# Reading a minibinder interface on an AHH domain-containing protein

The surface covered by the binder is built from several helices and the strands and loops beside them, and it mixes hydrophobic side chains with positively charged ones. It belongs to an AHH domain-containing protein from Sphingorhabdus, possibly a single domain of the full protein. The binder is a 92-residue minibinder. All structures and binding outcomes here are computed predictions, not measurements.

Target sequence: MPSFREVKRRVRVPGFHCHHIIPVEIIEKPAFKTLFGNVRAMGFDFDDFHRNGLYLPCTEQNAAAFGLPLHRGPHPVYNQVVSECIAALEKLTLHAQLLELHNLQGMLKTALRNNEVPLRKGRRNPANSDLDFESVEIAAYRLWNLFPSH

Starting binder sequence: QSSKEALIELAQLLIEPLMVKPNKNPAQKQVKDALEEVIEQLKKEKEDISAVIVEVIVEEEDPKKNKKYTYLLSGEGDQATIEPIKVEKLNQ

This is the structural model for those sequences.
Amino acid sequence: MPSFREVKRRVRVPGFHCHHIIPVEIIEKPAFKTLFGNVRAMGFDFDDFHRNGLYLPCTEQNAAAFGLPLHRGPHPVYNQVVSECIAALEKLTLHAQLLELHNLQGMLKTALRNNEVPLRKGRRNPANSDLDFESVEIAAYRLWNLFPSH
Amino acid sequence: QSSKEALIELAQLLIEPLMVKPNKNPAQKQVKDALEEVIEQLKKEKEDISAVIVEVIVEEEDPKKNKKYTYLLSGEGDQATIEPIKVEKLNQ
């Protein structure tokens, strides 16, 4: 599958940002060094655009036209949600960590499509995302229930 | 390789965030349907195609605020791009 660099070279999408589903900030967290090192050794690739990439609008015009969440500027709440989900994986076996990390990417992609996660610093009113936020909460709830130790 | 193939790849990348089922957003559905039709037409065409127009109508609760967005998708070699061309108010 193409890397982020390869996709960006072939496709120019002004007015859109190439979003990392699992953000680079989280990938580089020292707290996750062991977990990410282990899944990488099993073939997990954070640079795989198909699994970890998504183009989202970065202008109001494109967000309105495509019906997608605006991706502009830092998204610290999104990063916090991702970090908490990944921290919950640390108690799993290595194969379960790999499987659930792929599942997390799929669930985050779905939540982004449904405008259920805050992508902007000012953060949207949850009521606008409430129609579809159930998918993120259900996914987080399911992940948490797969890890019975607290 | 061809402009047509680059346009198909671009359309597939733009569809990726729109592949939710069920899709509750009318604009997402219109764009997704339009891009899928573009992909199918490009696959059926024998001639190379270097540009396609995509139009999306966004309806508001107040119909006087309805707008049409027009995009140009263009390809050259193994590269493709999307550009907004026009935004029109649909009601007088």

Each design mutates the best design so far, initially the starting binder, and is compared with it.

## Design 1: Q28P

Problem: Explain briefly how Q28P, in the binder's second helix, changes predicted binding.

Solution: It sharply erodes predicted binding, and is dropped. Gln28 hydrogen-bonds to the backbone of target Gly67 and Arg113 and rests against Gly67 and Leu68. Proline cannot donate hydrogen bonds and tends to distort helices, which may be why no reliable complex emerges.

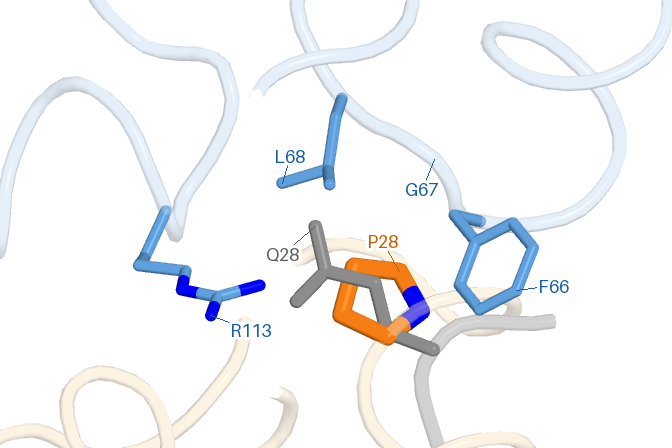
Q28P beside target Phe66, Gly67, Leu68 and Arg113, with the old side chain gray, the new one orange and target residues blue. Dashes in these pictures mark polar contacts in a single prediction; the text counts only contacts that most of the models share.

## Design 2: Y71L

Problem: Does Y71L, in the binder's second strand, undermine what the best design so far does well?

Solution: Yes, predicted binding is far weaker, so Tyr71 stays. It hydrogen-bonds to target Asn62 and lies against Asn62, Ala65 and Phe66. Leucine has neither the ring nor the hydroxyl, and its complex cannot be modelled with confidence.

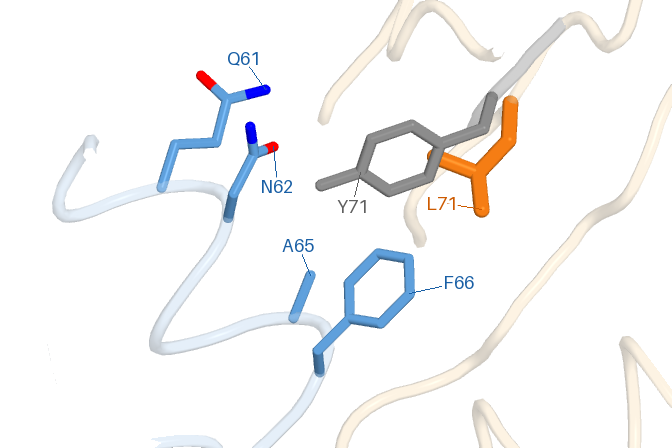
Y71L, laid onto the earlier design's pose, near target Gln61, Asn62, Ala65 and Phe66.

## Design 3: Y69F

Problem: Could Y69F, on the same strand, boost predicted affinity?

Solution: No, it likely reduces it, and Tyr69 is kept. Both rings contact target Gln61 and Ala65, although binder Val87 loses touch with Gln61 in the mutant. The hydroxyl has no evident target partner, so the contacts explain little of the decline.

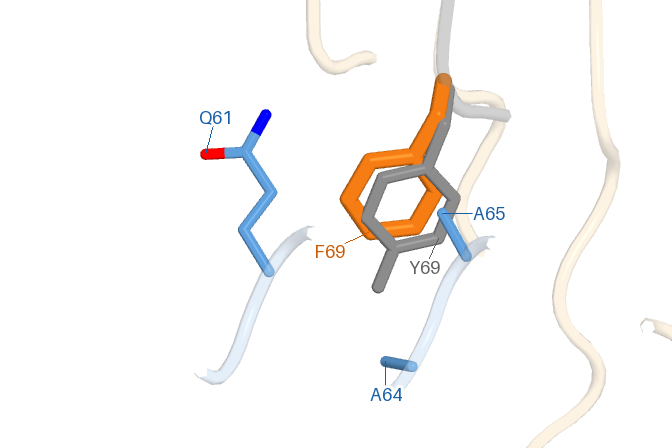
Y69F near target Gln61, Ala64 and Ala65.

## Design 4: Q79W

Problem: Will the target be bound less tightly after Q79W, in the binder's third strand?

Solution: Yes, less tightly in the prediction, so Gln79 remains. Tryptophan keeps the contact with target Arg10 and adds Arg12, but gives up glutamine's hydrogen bond to the Arg9 backbone. The extra packing apparently fails to compensate, even with a new hydrogen bond from binder Asn23 to target Arg113.

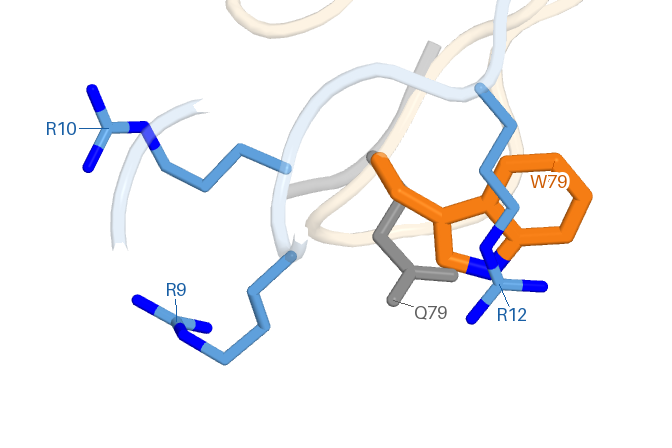
Q79W near target Arg9, Arg10 and Arg12.

## Design 5: E9S

Problem: What does E9S, in the binder's first helix, do to predicted binding?

Solution: It weakens predicted binding, and is set aside. Glu9 lies along target Arg10 and forms a salt bridge with it. Serine, short and uncharged, makes no lasting target contact, so the lost charge pair is a likely cause.

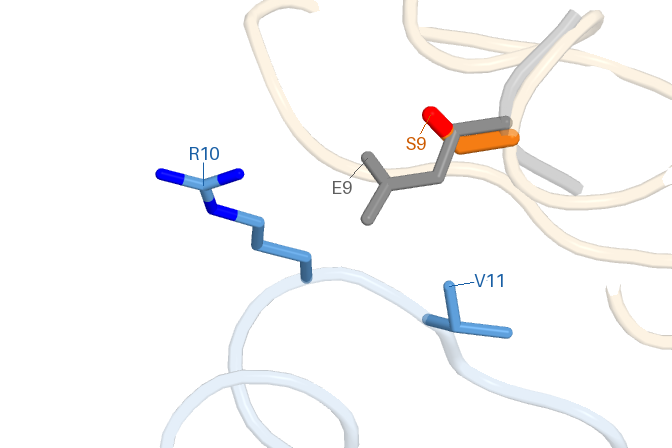
E9S near target Arg10 and Val11.

## Design 6: L10I

Problem: Does L10I, at the next position in that helix, undercut the best design so far?

Solution: Yes, modelled binding falls, and Leu10 stays. Either side chain touches target Val11. Elsewhere, binder Gln28 loses target Leu68, while binder Gln1 gains a hydrogen bond to target Arg10. Isoleucine branches close to the backbone and may sit less comfortably in the helix, but the contacts give no clear cause.

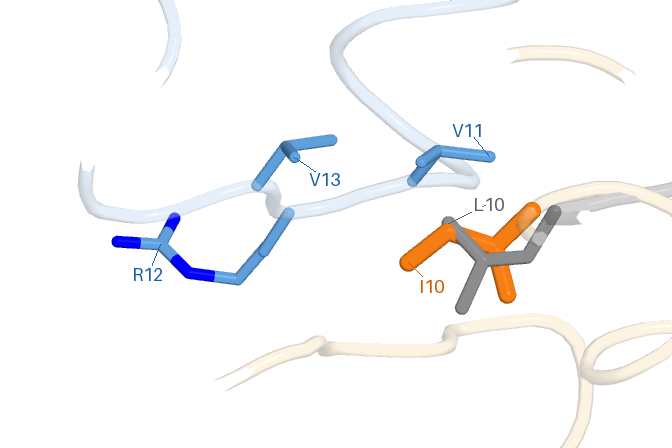
L10I near target Val11, Arg12 and Val13.

## Design 7: A80R

Problem: Could A80R, in the binder's third strand, raise predicted affinity?

Solution: No, it likely lowers it greatly, and is discarded. The backbone of Ala80 hydrogen-bonds to the backbone of target Arg10 and Arg12. With arginine, no dependable binding arrangement is found, plausibly because a long positive side chain suits this arginine-rich stretch poorly.

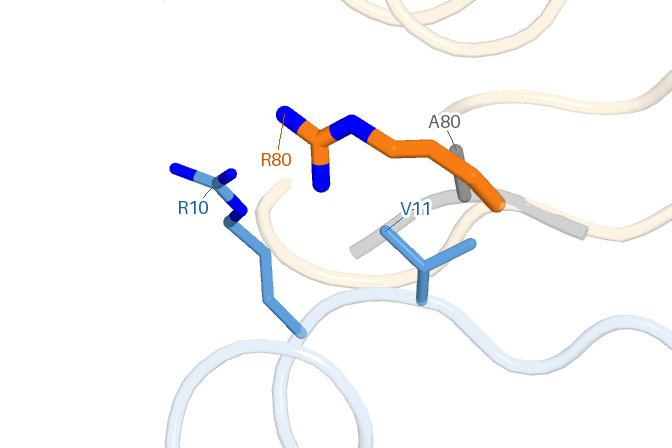
A80R near target Arg10 and Val11.

## Design 8: Y71F

Problem: Will the target be held less tightly after Y71F, in the binder's second strand?

Solution: Yes, far less tightly by prediction, so Tyr71 is retained. Phenylalanine preserves the ring but cannot hydrogen-bond to target Asn62, and its placement on the target is uncertain. Together with Y71L, this suggests that hydrophobic bulk alone is insufficient here.

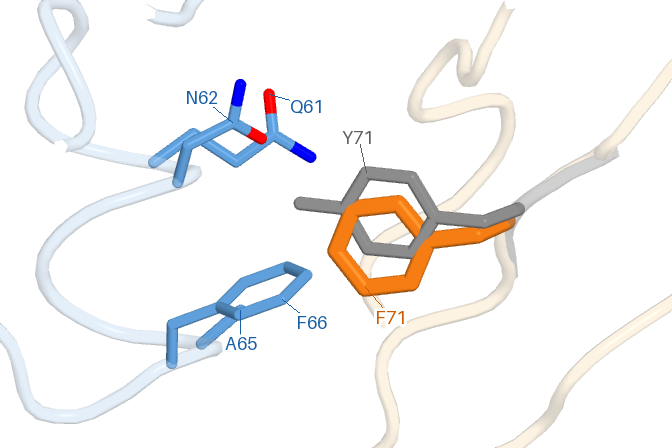
Y71F near target Gln61, Asn62, Ala65 and Phe66.

## Design 9: L14M

Problem: Describe how L14M, in the binder's first helix, changes predicted binding.

Solution: It boosts predicted binding, and this becomes the best design so far. Leu14 nestles against target Phe16 and Phe66, and methionine keeps these contacts while also reaching Val13. Its longer, flexible chain probably fills the hydrophobic patch more fully. Binder Met19 also gains a backbone hydrogen bond to target Arg113.

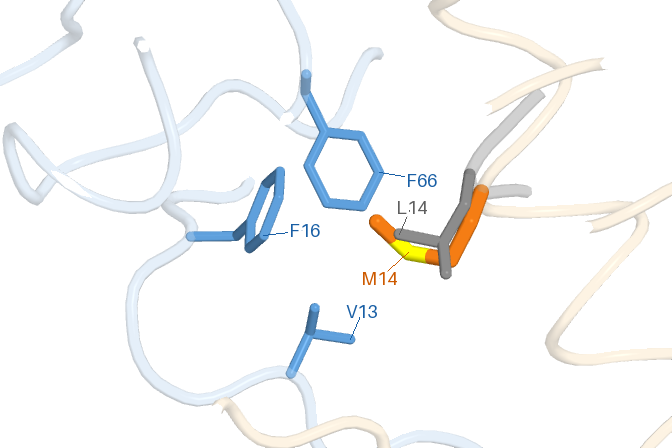
L14M near target Val13, Phe16 and Phe66.

## Design 10: I82F

Problem: Does I82F, in the binder's third strand, undermine what the L14M design does well?

Solution: No, it builds on it with stronger predicted binding, making L14M+I82F the best design so far. Phe82 retains isoleucine's backbone pairing with target Arg12 and contact with Val13, and extends to Phe66. The added aromatic packing seems to outweigh the loss of hydrogen bonds from binder Met19 to target Arg113 and binder Thr81 to target Arg12.

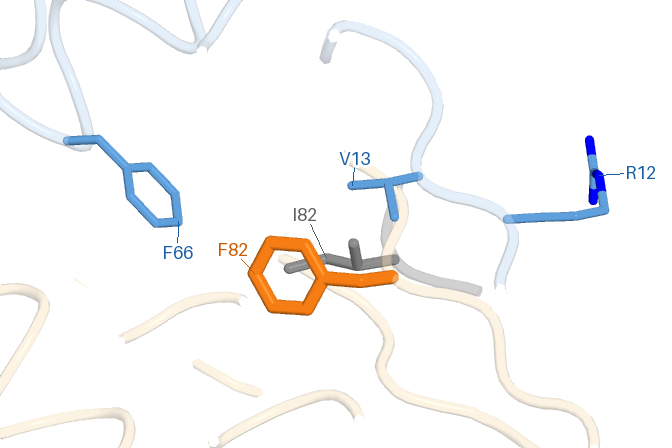
I82F near target Arg12, Val13 and Phe66.

## Design 11: A80R

Problem: Could A80R improve predicted affinity with Met14 and Phe82 in place?

Solution: No, it likely reduces it severely, so Ala80 stays. The backbone pairing with target Arg10 and Arg12 survives, but the new positive charge sits close to Arg10. Binder Gln79 loses its packing on Arg10, and binder Leu13 replaces Leu10 against target Val11. Charge repulsion would fit both A80R results.

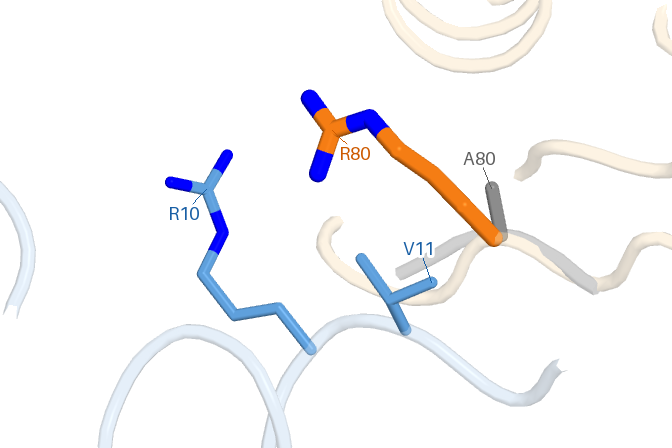
A80R in the L14M+I82F binder, near target Arg10 and Val11.

## Design 12: Y71F

Problem: Will the target be bound less tightly when Y71F is added to L14M+I82F?

Solution: Yes, predicted binding is much looser, and the mutation is dropped. Phe71 still touches target Phe66 but loses Ala65 and the hydrogen bond to Asn62. Binder Leu13, Val58 and Tyr69 lose target Tyr55, Ala65 and Gln61 respectively, though binder Thr81 gains target Pro14. The hydroxyl may help position this whole face of the binder.

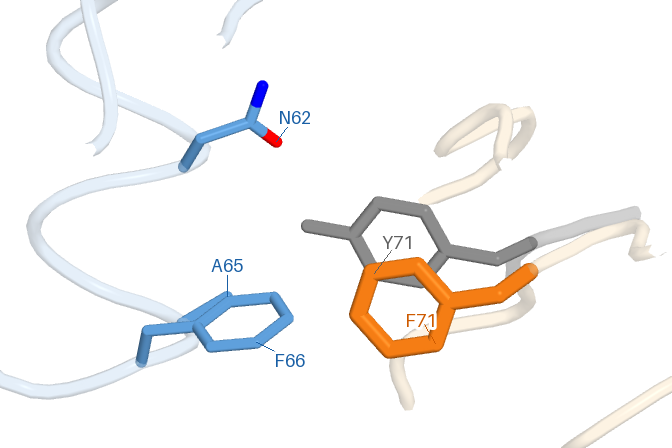
Y71F in the L14M+I82F binder, near target Asn62, Ala65 and Phe66.

## Design 13: N25G

Problem: Explain briefly how N25G, in the loop before the binder's second helix, affects predicted binding.

Solution: It erodes predicted binding badly, so Asn25 remains. Asparagine leans on target Gly67 and hydrogen-bonds to its backbone, whereas glycine makes no stable contact and may loosen the loop. Binder Val58 and Tyr71 also lose target Ala65. A new hydrogen bond from binder Lys24 to the target Asn114 backbone apparently cannot make up the difference.

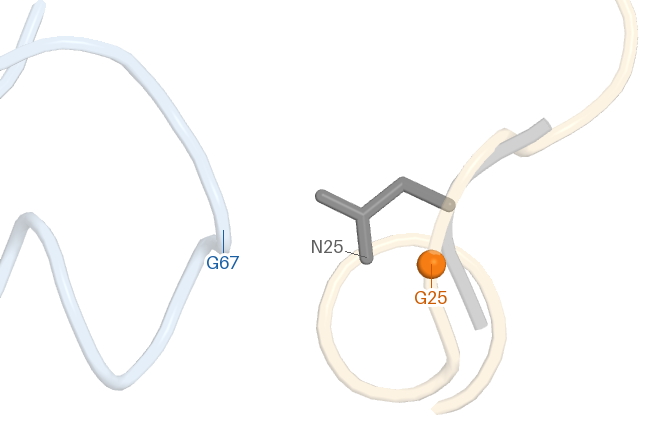
N25G near target Gly67.

## Design 14: V56W

Problem: Does V56W, in the binder's first strand, compromise the best design so far?

Solution: No, predicted binding roughly keeps pace, but without a gain Val56 is kept. Valine only grazes target Ala65, while tryptophan hydrogen-bonds to its backbone and covers Ala65 and Phe66. Meanwhile binder Val58 loses Ala65, Tyr69 loses target Gln61, and Gln28 loses its hydrogen bond to target Arg113. The gains and losses seem to cancel.

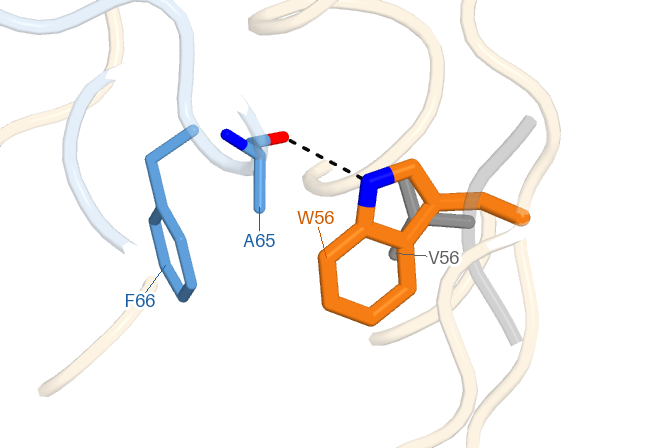
V56W near target Ala65 and Phe66.

## Design 15: E16M

Problem: Could E16M, in the binder's first helix, boost predicted affinity?

Solution: No, it likely cuts it steeply, and Glu16 stays. Glutamate rests on target Leu54 and forms a salt bridge with Lys109. Methionine could offer packing but no charge, and it yields no trustworthy complex, suggesting that the salt bridge matters.

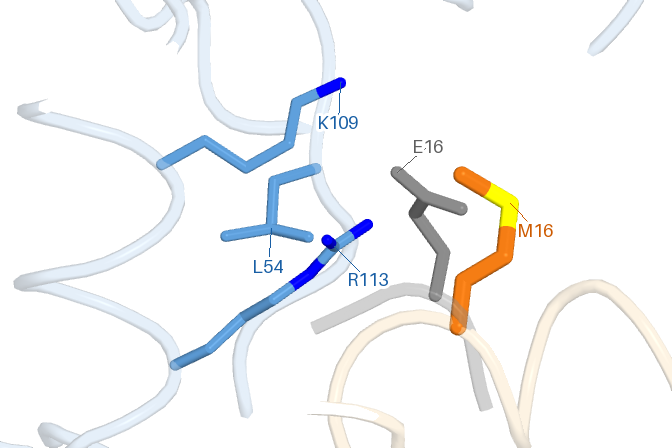
E16M near target Leu54, Lys109 and Arg113.

## Design 16: L13F

Problem: Will the target be gripped less tightly after L13F, in the same helix?

Solution: Yes, far less tightly as modelled, so Leu13 is retained. Leucine fits against target Phe49 and Tyr55. A larger, rigid ring may crowd this spot, although the mutant's position is too uncertain to confirm a clash.

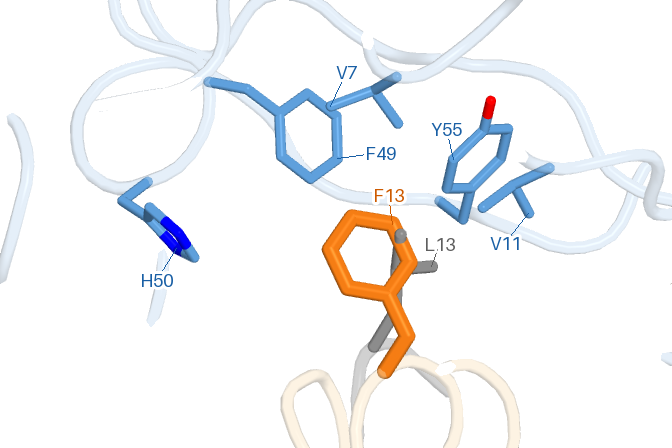
L13F near target Val7, Val11, Phe49, His50 and Tyr55.

## Design 17: M19R

Problem: How does M19R, at the end of the binder's first helix, change predicted binding?

Solution: It leaves predicted binding about as it is, and is not carried forward. Met19 merely brushes target Arg113, and arginine makes no persistent contact. This side chain probably contributes little to the interface.

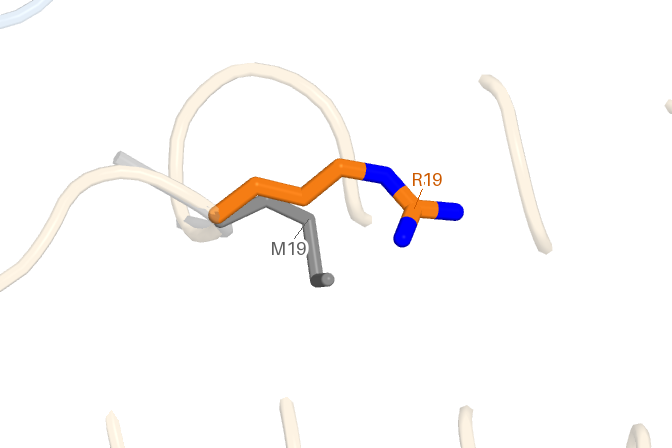
M19R, with no target residue close enough to be drawn.

## Design 18: Y71L

Problem: Does Y71L undermine what L14M+I82F does well?

Solution: Yes, predicted binding drops heavily, and Tyr71 stays. Leucine cannot reproduce tyrosine's hydrogen bond to target Asn62 or lay a ring against Ala65 and Phe66, and no convincing complex results. The added packing from Met14 and Phe82 apparently cannot stand in for this tyrosine.

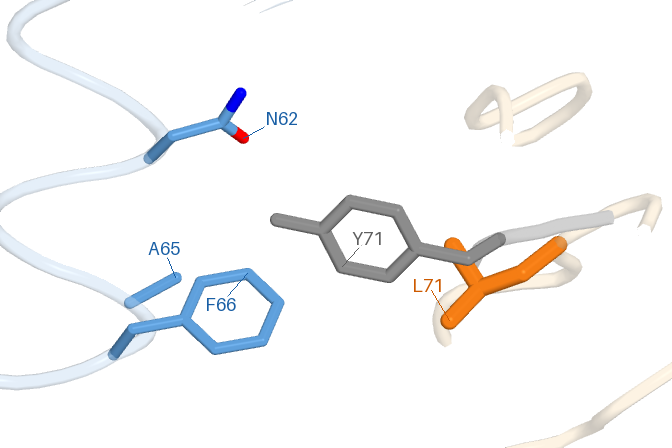
Y71L in the L14M+I82F binder, near target Asn62, Ala65 and Phe66.

## The best design overall

The best design is L14M+I82F. It is predicted to bind far better than the starting binder, with a confidently modelled interface.

Final binder sequence: QSSKEALIELAQLMIEPLMVKPNKNPAQKQVKDALEEVIEQLKKEKEDISAVIVEVIVEEEDPKKNKKYTYLLSGEGDQATFEPIKVEKLNQ

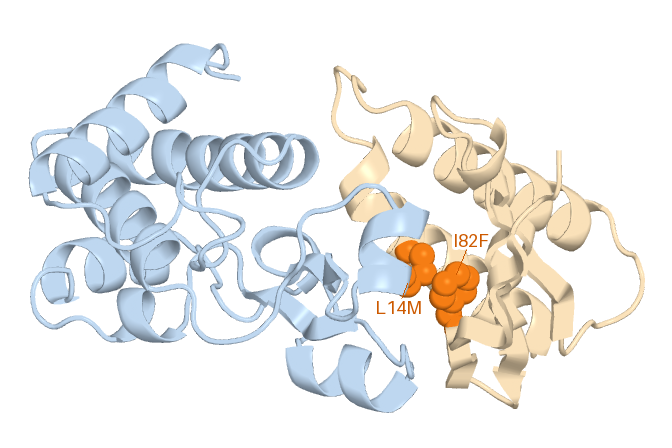
The whole final complex, with the target pale blue, the binder pale orange and the side chains that differ from the start as orange spheres.

## What this target wants from a binder

The predictions favor fuller hydrophobic coverage of target Val13, Phe16 and Phe66, supplied by methionine at binder position 14 and phenylalanine at 82. Size must suit the site: leucine is preferred to phenylalanine at 13 and to isoleucine at 10, and tryptophan brings no net gain at 56.

Around that patch, they favor specific polar partners. Binder Tyr71 offers its hydroxyl to target Asn62, while binder Asn25, Gln28 and Gln79 hydrogen-bond to the target backbone. Binder Glu9 and Glu16 pair with target Arg10 and Lys109. Tyrosine is also preferred at 69, for less obvious reasons, and small, neutral Ala80 suits the strand that runs along target Arg10 and Arg12.

They argue against removing those hydrogen bonds or salt bridges, putting proline at binder position 28, or placing a positive charge at 80 beside the target's arginines.